Editing a nanobody against a bacterial nucleotidyltransferase domain

A tyrosine on a beta strand near the target's C-terminus was the most distinctive residue of this site, a lone aromatic ring on a surface formed by that strand and the N-terminal helix. The target was a bacterial polymerase beta nucleotidyltransferase domain-containing protein, or possibly one domain of it, and the binder was a nanobody. All structures and effects on binding were computed, not measured.

Target sequence: MTTEQQIVATFLPFAPEKIILFGSQAHGGNDEFSDIDLIIVYKTEKRFMDRLRDLYMAWNFSKAVDILAYTPDEFNMMIRENPFIQDAVANGKTLYARPH

Starting nanobody: QVQLQESGGGLVQAGGSLRLSCAASGSTISDNIVGWYRQAPGKEREFVATIVDEGLTHYADSVKGRFTISRDNAKNTVYLQMNSLKPEDTAVYYCAVLGPSEDEDVLFYDYWGQGTQVTVSS

The predicted pose of the binder on its target:
């Protein structure tokens, strides 16, 4: 089972709509020591920092991770308005998307 | 292309048990992540359980201790044993397998079965 499959499996319990890998791991510059950078899009009523706590608690790999957790509405706004997120999505790899 | 067939649903009294089956054809699922999900009328589809290749399993809090997911690789089948059923477990149950996407921009999609109805009466 690949690292990408393991990442997706870790977060499936949150019923995500989308999981995006970005940063060096998405561009083929991944070595064993590079951080894993993720955007996880899922419906939730929790505040941003409470989402991060839940998602970091689910993370069980030795590799470091940086997580951005958005609701679908927040994500749609961020891809329109935030240059960092625009770049992350444009140069990232979508690991998982819920079929329409 | 993988095809999934759920079976084992039906009507059961509260406190009873059912075993759901998800039989795969067209592809082997022994190395795939497989999940069970459910959808009650008027509600969003919710996660129930997953099984990973190494036999690692995850459960929704609402079903922990009552439901068990398992795999029989020789039969290319995943099961959901449901014990101590409650009326709130009433839903259509779907199995889904995580597989490679046909969309070049996406690595993985869930491929879904048609669902099986579980009705728990008091």
């Amino acid at each position: 089972m690949t690292t990408e499959q393991q990442i997706v499996a870790t977060f499936l319990p949150f019923a995500p709509e989308k999981i995006i890998l970005f940063g060096s791991q998405a561009h083929g510059g991944n070595d064993e020591f590079s951080d894993i950078d993720l955007i996880i899009v899922y419906k939730t009523e929790k505040r941003f920092m409470d989402r991060l706590r839940d998602l970091y608690m689910a993370w069980n790999f030795s590799k470091a991770v940086d997580i951005l957790a958005y609701t679908p509405d927040e994500f749609n706004m961020m891809i329109r308005e935030n240059p960092f997120i625009q770049d992350a999505v444009a140069n990232g790899k979508t690991l998982y998307a819920r079929p329409h | 292309q993988v095809q999934l067939q759920e079976s084992g649903g039906g009507l059961v009294q509260a406190g009873g048990s059912l075993r759901l089956s998800c039989a795969a054809s067209g592809s082997t699922i022994s190395d795939n992540i497989v999940g069970w999900y459910r959808q009650a009328p008027g509600k969003e589809r919710e996660f129930v359980a997953t099984i990973v290749d190494e036999g690692l399993t995850h459960y929704a809090d609402s079903v922990k201790g009552r439901f068990t997911i398992s795999r029989d690789n020789a039969k290319n089948t995943v099961y959901l044993q449901m014990n101590s059923l409650k009326p709130e477990d009433t839903a259509v149950y779907y199995c889904a397998v995580l597989g490679p996407s046909e969309d070049e921009d996406v690595l993985f999609y869930d491929y879904w079965g048609q669902g099986t109805q579980v009705t728990v009466s008091s």

Numbering ran sequentially along each chain, not by an antibody scheme. In the starting model, the nanobody's CDR3 lay along the target strand, making backbone hydrogen bonds from Leu107 and Phe108, and three of its side chains met the target's Tyr96. CDR1, CDR2 and framework Phe47 faced the target's N-terminus and helix, while framework Glu44 formed a salt bridge with target Lys43.

The first mutant was Asp110Leu in CDR3, where the aspartate had rested against target Tyr96 and hydrogen-bonded to it. This was a better predicted binder and became the best design so far. The leucine gave up the hydrogen bond but stayed against Tyr96 and also reached target Leu12. A nonpolar bridge between strand and helix was probably worth more than a hydrogen bond from a charged group that was costly to bury.

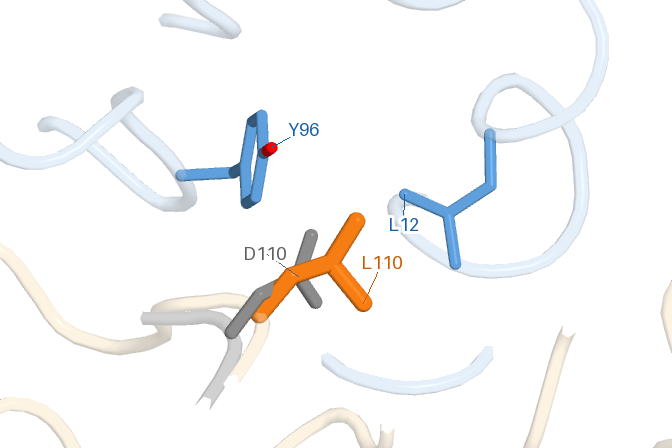
Asp110Leu, with the old side chain in gray, the new one in orange, and target Leu12 and Tyr96 in blue. Only one of the repeated predictions is pictured each time, with dashes for its possible hydrogen bonds; some don't hold up in repeat predictions, and the text doesn't count them.

Asp105Tyr changed a CDR3 residue that only grazed target Thr94. Predicted binding was about the same, and the edit was not kept. The tyrosine made the same marginal contact, suggesting that a ring had little to lie against there.

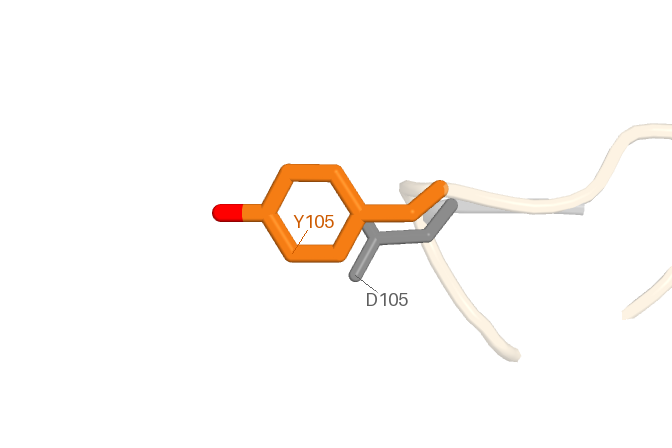
Asp105Tyr, with no target residue near enough to be drawn.

Ile33Val/Val52Ile/Phe108Leu put one edit in each CDR. Ile33 had touched target Met1, Gln5 and Ala9, Val52 had touched Met1 and Ala9, and Phe108 had lain against Glu4 and Gln5. The mutant was neither a better nor a poorer predicted binder, and was set aside. Val33 lost target Gln5, Ile52 kept both partners, and Leu108 traded Glu4 for Val8 while holding its backbone bond to Leu95. The binder's Leu107 also lost target Lys93. These conservative swaps may each have mattered little, or may have offset one another.

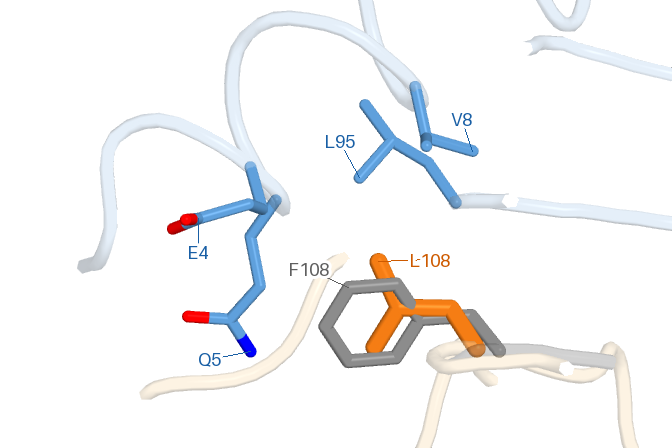
Phe108Leu with target Glu4, Gln5, Val8 and Leu95.

Asp105Gln/Tyr109Leu/Leu110Met stayed within CDR3. Asp105 had brushed target Thr94, Tyr109 had covered Ala97 and Pro99, and Leu110 had spanned Leu12 and Tyr96. The result was a poorer predicted binder. Gln105 stayed peripheral, Leu109 only skimmed target Ala97, and Met110 kept Tyr96 but missed Leu12. Lost nonpolar contact was a plausible cause, though no single edit could be blamed.

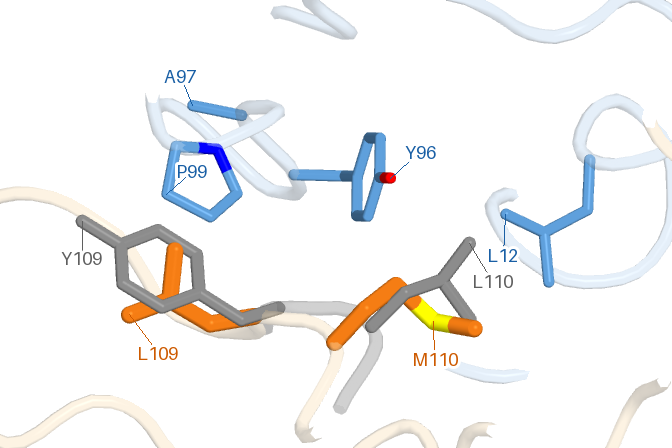
Leu110Met and Tyr109Leu with target Leu12, Tyr96, Ala97 and Pro99.

Leu98Tyr replaced a leucine near the start of CDR3 that sat against target Val8 and Tyr96. It was a far poorer predicted binder. No reliable bound arrangement emerged, so there were no new contacts to read. The space between helix and strand may have been too tight for a tyrosine.

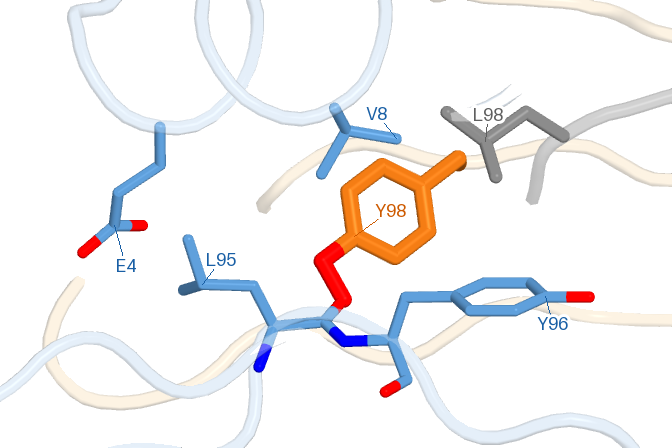
Leu98Tyr with target Glu4, Val8, Leu95 and Tyr96.

Val106Ala shortened a CDR3 side chain that lay across target Thr94, Tyr96 and Ala97. This made a poorer predicted binder. The alanine still met Tyr96 and Ala97 but no longer reached Thr94, so the valine's two methyl groups probably supplied useful coverage of the strand.

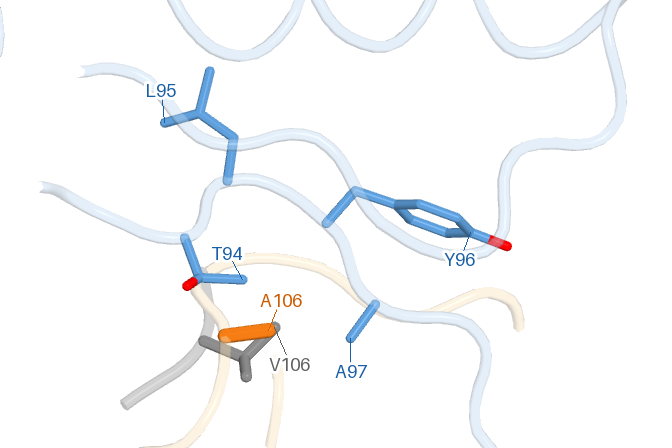
Val106Ala with target Thr94, Leu95, Tyr96 and Ala97.

Next came Leu56Tyr/Leu98Gly/Phe108Asn. Leu56 in CDR2 had no consistent partner, whereas Leu98 had touched target Val8 and Tyr96, and the Phe108 ring had touched Glu4 and Gln5. The mutant was a much poorer predicted binder and could not be placed on the target with confidence. Removing two large hydrophobic side chains from the interface was the likely reason, but the three effects could not be separated.

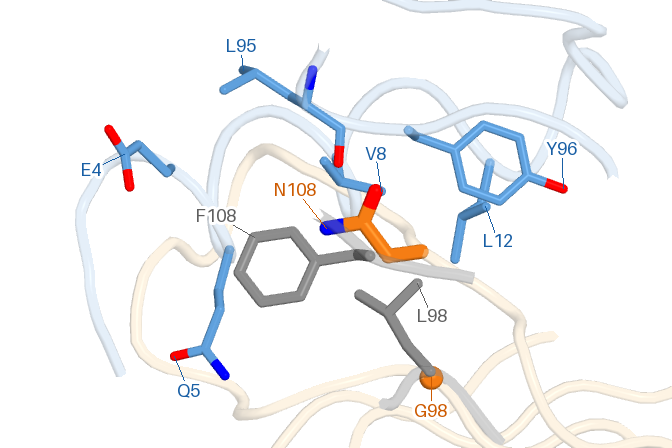
Phe108Asn and Leu98Gly, laid onto the earlier design's pose, with target Glu4, Gln5, Val8, Leu12, Leu95 and Tyr96.

Leu110Phe put a ring in place of the leucine between target Leu12 and Tyr96. A far poorer predicted binder resulted, with no dependable model of the complex. Since both residues are hydrophobic, the trouble was presumably the size and rigid shape of the ring.

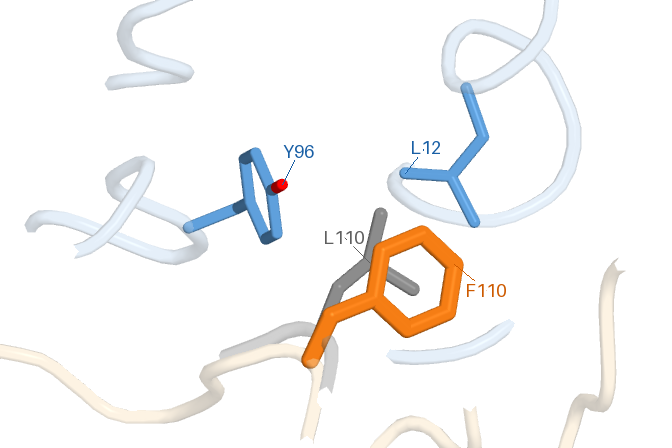
Leu110Phe with target Leu12 and Tyr96.

Asp105Glu lengthened the acidic side chain at the fringe of target Thr94. It was about as good a predicted binder as the best design so far, which stayed in place. Glutamate also just grazed Thr94, consistent with a position that faced mostly solvent.

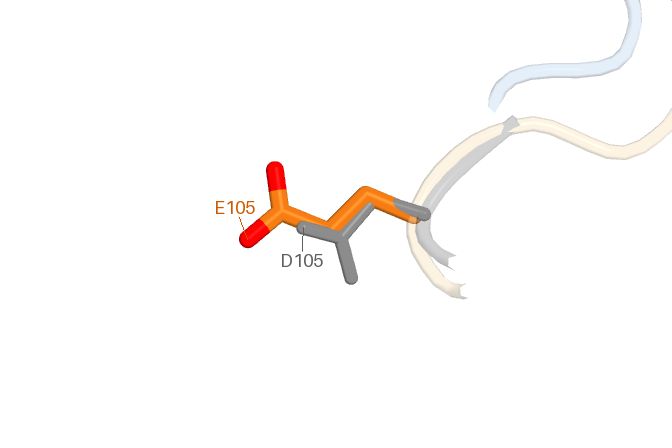
Asp105Glu, with no target residue close enough to appear.

In Ile33Val/Leu107Phe/Phe108Ile, the old Ile33 had contacted target Met1, Gln5 and Ala9, Leu107 had contacted Glu4, Lys93 and Leu95, and Phe108 had contacted Glu4 and Gln5. Together the edits gave a far poorer predicted binder whose position on the target was uncertain. Reshaping both residues that paired with the target's backbone may have disturbed that pairing, although this mutant isolated none of its edits.

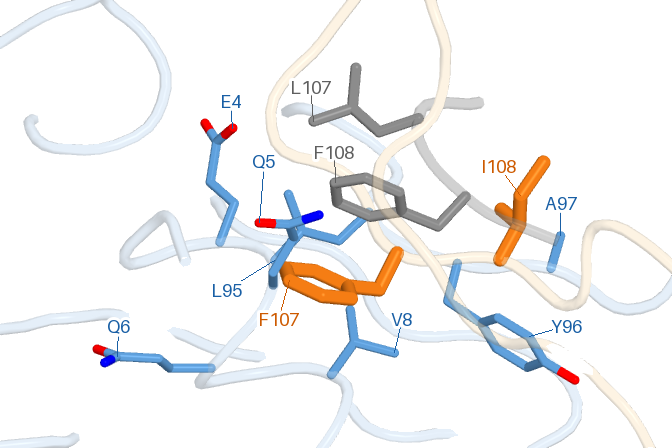
Phe108Ile and Leu107Phe, laid onto the earlier design's pose, with target residues including Glu4, Gln5, Val8 and Leu95.

Leu110Gly removed the side chain that touched target Leu12 and Tyr96. The mutant was a much poorer predicted binder. The glycine made a backbone hydrogen bond to target Ala97, and contacts shifted elsewhere. Binder Ile33 exchanged target Met1 for Leu12, binder Tyr37 met target Ala15 and bonded to the Leu12 backbone, and binder Val106 lost target Tyr96 and Ala97. The nanobody seemed to have resettled around the gap without making up for the leucine.

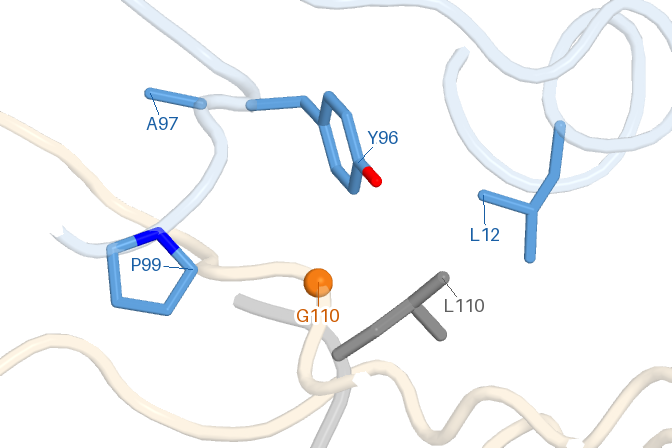
Leu110Gly with target Leu12, Tyr96, Ala97 and Pro99.

Leu107Phe was then tried alone. The leucine had nestled among target Glu4, Lys93 and Leu95, with its backbone bonded to Thr94. This was a poorer predicted binder. The phenylalanine kept every one of those contacts, so they did not explain the difference.

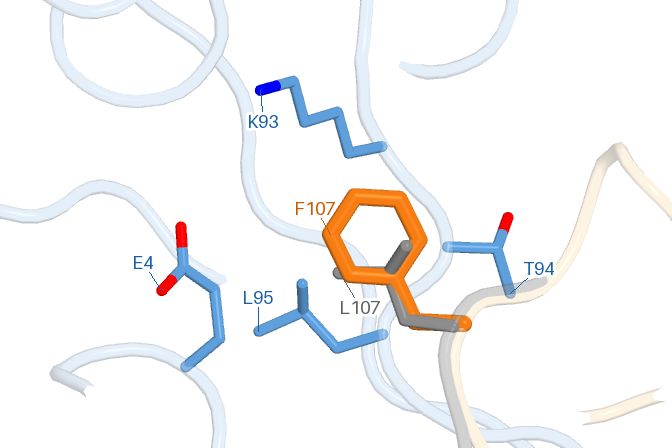
Leu107Phe with target Glu4, Lys93, Thr94 and Leu95.

Leu98Arg exchanged the leucine against target Val8 and Tyr96 for a long, charged residue. It proved a far poorer predicted binder, and no trustworthy complex was obtained. Burying a charge there was probably costly, and arginine, like tyrosine, may also have been too large.

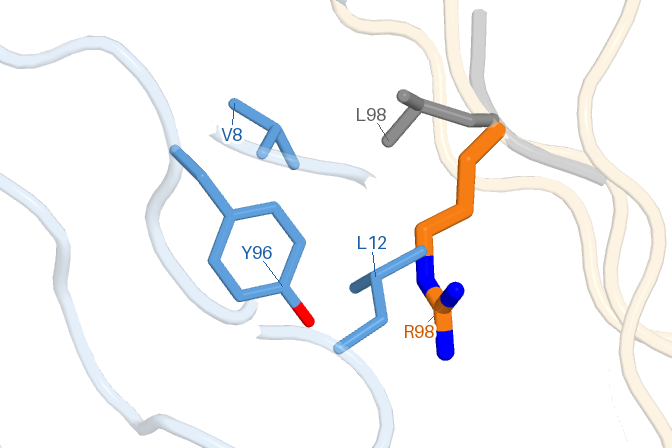
Leu98Arg, laid onto the earlier design's pose, with target Val8, Leu12 and Tyr96.

Val106Thr swapped a methyl for a hydroxyl on the residue touching target Thr94, Tyr96 and Ala97. The outcome was a poorer predicted binder. Threonine held on to Thr94 and Tyr96 but lost Ala97. Taken with the alanine mutant, this suggested that both the bulk and the nonpolar character of valine mattered.

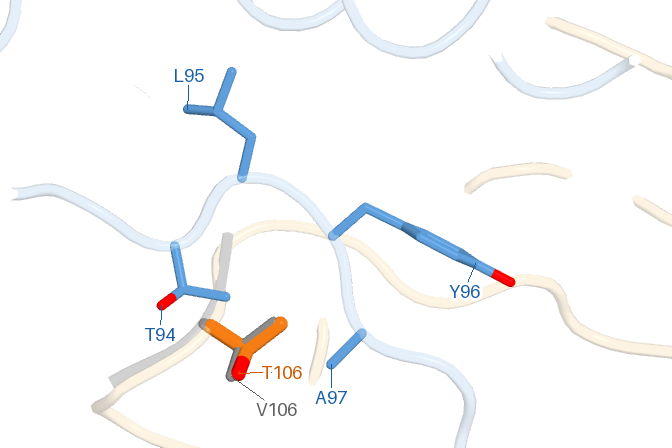
Val106Thr with target Thr94, Leu95, Tyr96 and Ala97.

Phe108Arg replaced the ring lying on target Glu4 and Gln5, at the position whose backbone bonded to Leu95. The edit produced a much poorer predicted binder with no well-defined placement. A nearby glutamate might seem to invite a salt bridge, but the ring probably lay on the aliphatic stems of those target residues, a setting better suited to phenylalanine or leucine than to a charge.

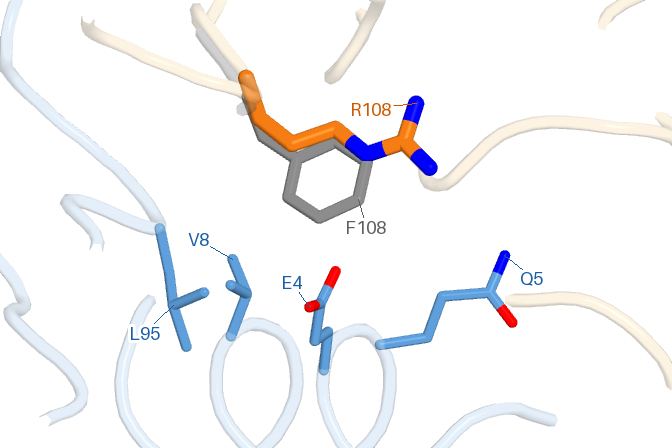
Phe108Arg with target Glu4, Gln5, Val8 and Leu95.

Val52Ile/His58Met/Phe108Arg combined that edit with two in CDR2, where Val52 had touched target Met1 and Ala9 and His58 had only brushed Pro13. This too was a far poorer predicted binder without a reliable complex. The arginine alone had been enough for such a drop, and the CDR2 edits did not rescue it.

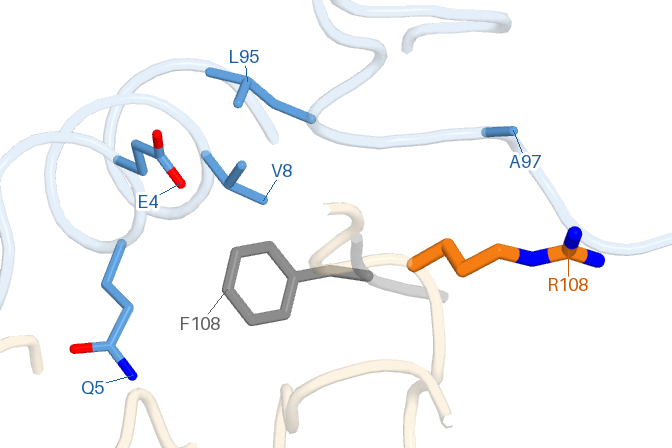
Phe108Arg with target Glu4, Gln5, Val8, Leu95 and Ala97.

His58Leu changed only the CDR2 histidine at the edge of target Pro13. It was a better predicted binder and joined Asp110Leu in the best design so far. The leucine made light contact with target Ala9, Thr10 and Pro13. A nonpolar side chain may have suited this patch of small helix residues, though such faint contacts were only a partial explanation.

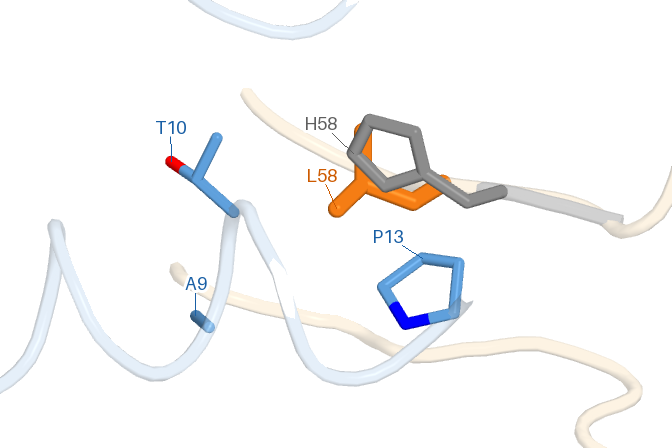
His58Leu with target Ala9, Thr10 and Pro13.

On that background, Leu110Val shortened the residue spanning target Leu12 and Tyr96. The mutant was a poorer predicted binder. Valine kept both partners, but binder Ile33 lost target Met1, Gln5 and Ala9. Meanwhile binder Val34 picked up target Ala9, and binder Val52 and Leu56 met target Phe61. The nanobody may have shifted to let the shorter side chain reach, at the expense of its fit on the helix.

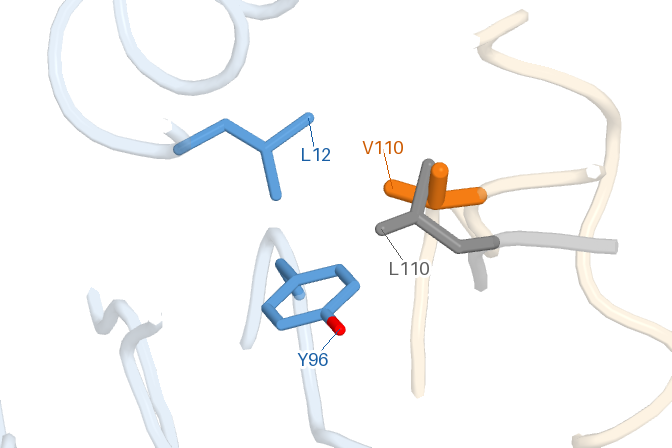
Leu110Val with target Leu12 and Tyr96.

Ile33Val/Leu56Asn/Tyr109Gln involved all three CDRs. Ile33 had rested on target Met1, Gln5 and Ala9, Leu56 had by now been grazing target Asn60, and Tyr109 had covered Ala97 and Pro99. The combination was a better predicted binder, and all three edits were kept. Val33 retained its partners, Asn56 had no persistent contact, and Gln109 lightly touched target Tyr96, Ala97 and Pro99. Binder Asp31 gained a backbone hydrogen bond to target Gln5, while the salt bridge from binder Glu44 to target Lys43 disappeared. CDR1 may have settled closer to the helix, but the gain could not be assigned to any one edit.

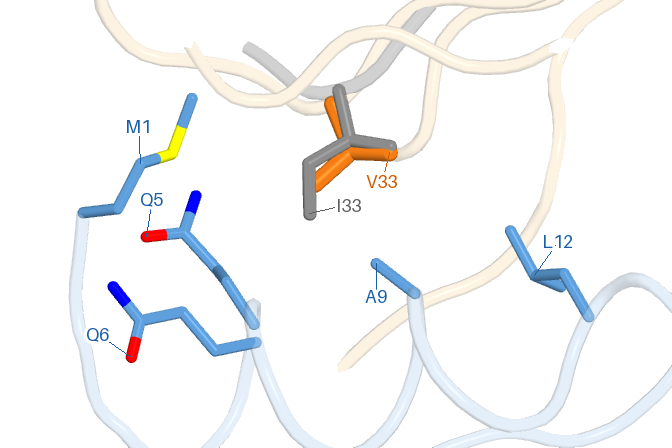
Ile33Val with target Met1, Gln5, Gln6, Ala9 and Leu12.

The best design overall carried Ile33Val/Leu56Asn/His58Leu/Tyr109Gln/Asp110Leu. It was a far better predicted binder than the starting nanobody, and its interface was modelled with confidence.

Final nanobody: QVQLQESGGGLVQAGGSLRLSCAASGSTISDNVVGWYRQAPGKEREFVATIVDEGNTLYADSVKGRFTISRDNAKNTVYLQMNSLKPEDTAVYYCAVLGPSEDEDVLFQLYWGQGTQVTVSS

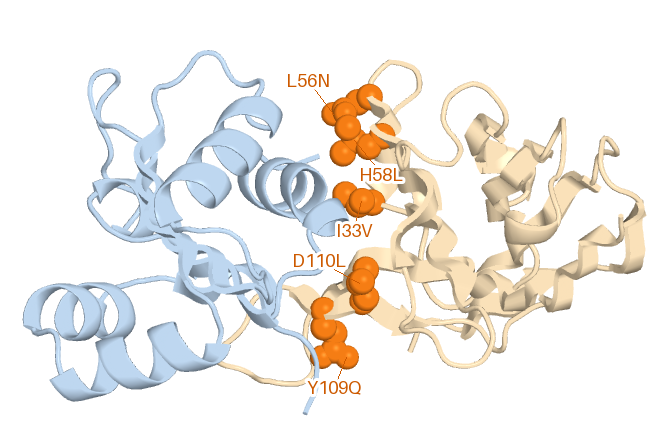
The final complex, with the target in pale blue, the binder in pale orange, and the side chains that differ from the start as orange spheres.

For this target, the predictions favored a CDR3 that paired its backbone at positions 107 and 108 with target Thr94 and Leu95, and surrounded target Tyr96 with closely sized aliphatic side chains. That meant leucine at binder position 98, valine at 106 and leucine at 110, with the two leucines also reaching the helix. Leucine was preferred to phenylalanine at 107, and 108 suited phenylalanine, with leucine tolerated in one combination. Along the target's N-terminus and helix, the favored design presented nonpolar Val33, Phe47, Val52 and Leu58. Binder position 105 seemed indifferent to the residues tried, and polar residues at 56 and 109 were compatible with the best predicted binding. The changes to avoid, by these predictions, were charge at 98, 108 or 110, aromatic rings at 98, 107 or 110, smaller side chains at 106 or 110, and a hydroxyl at 106.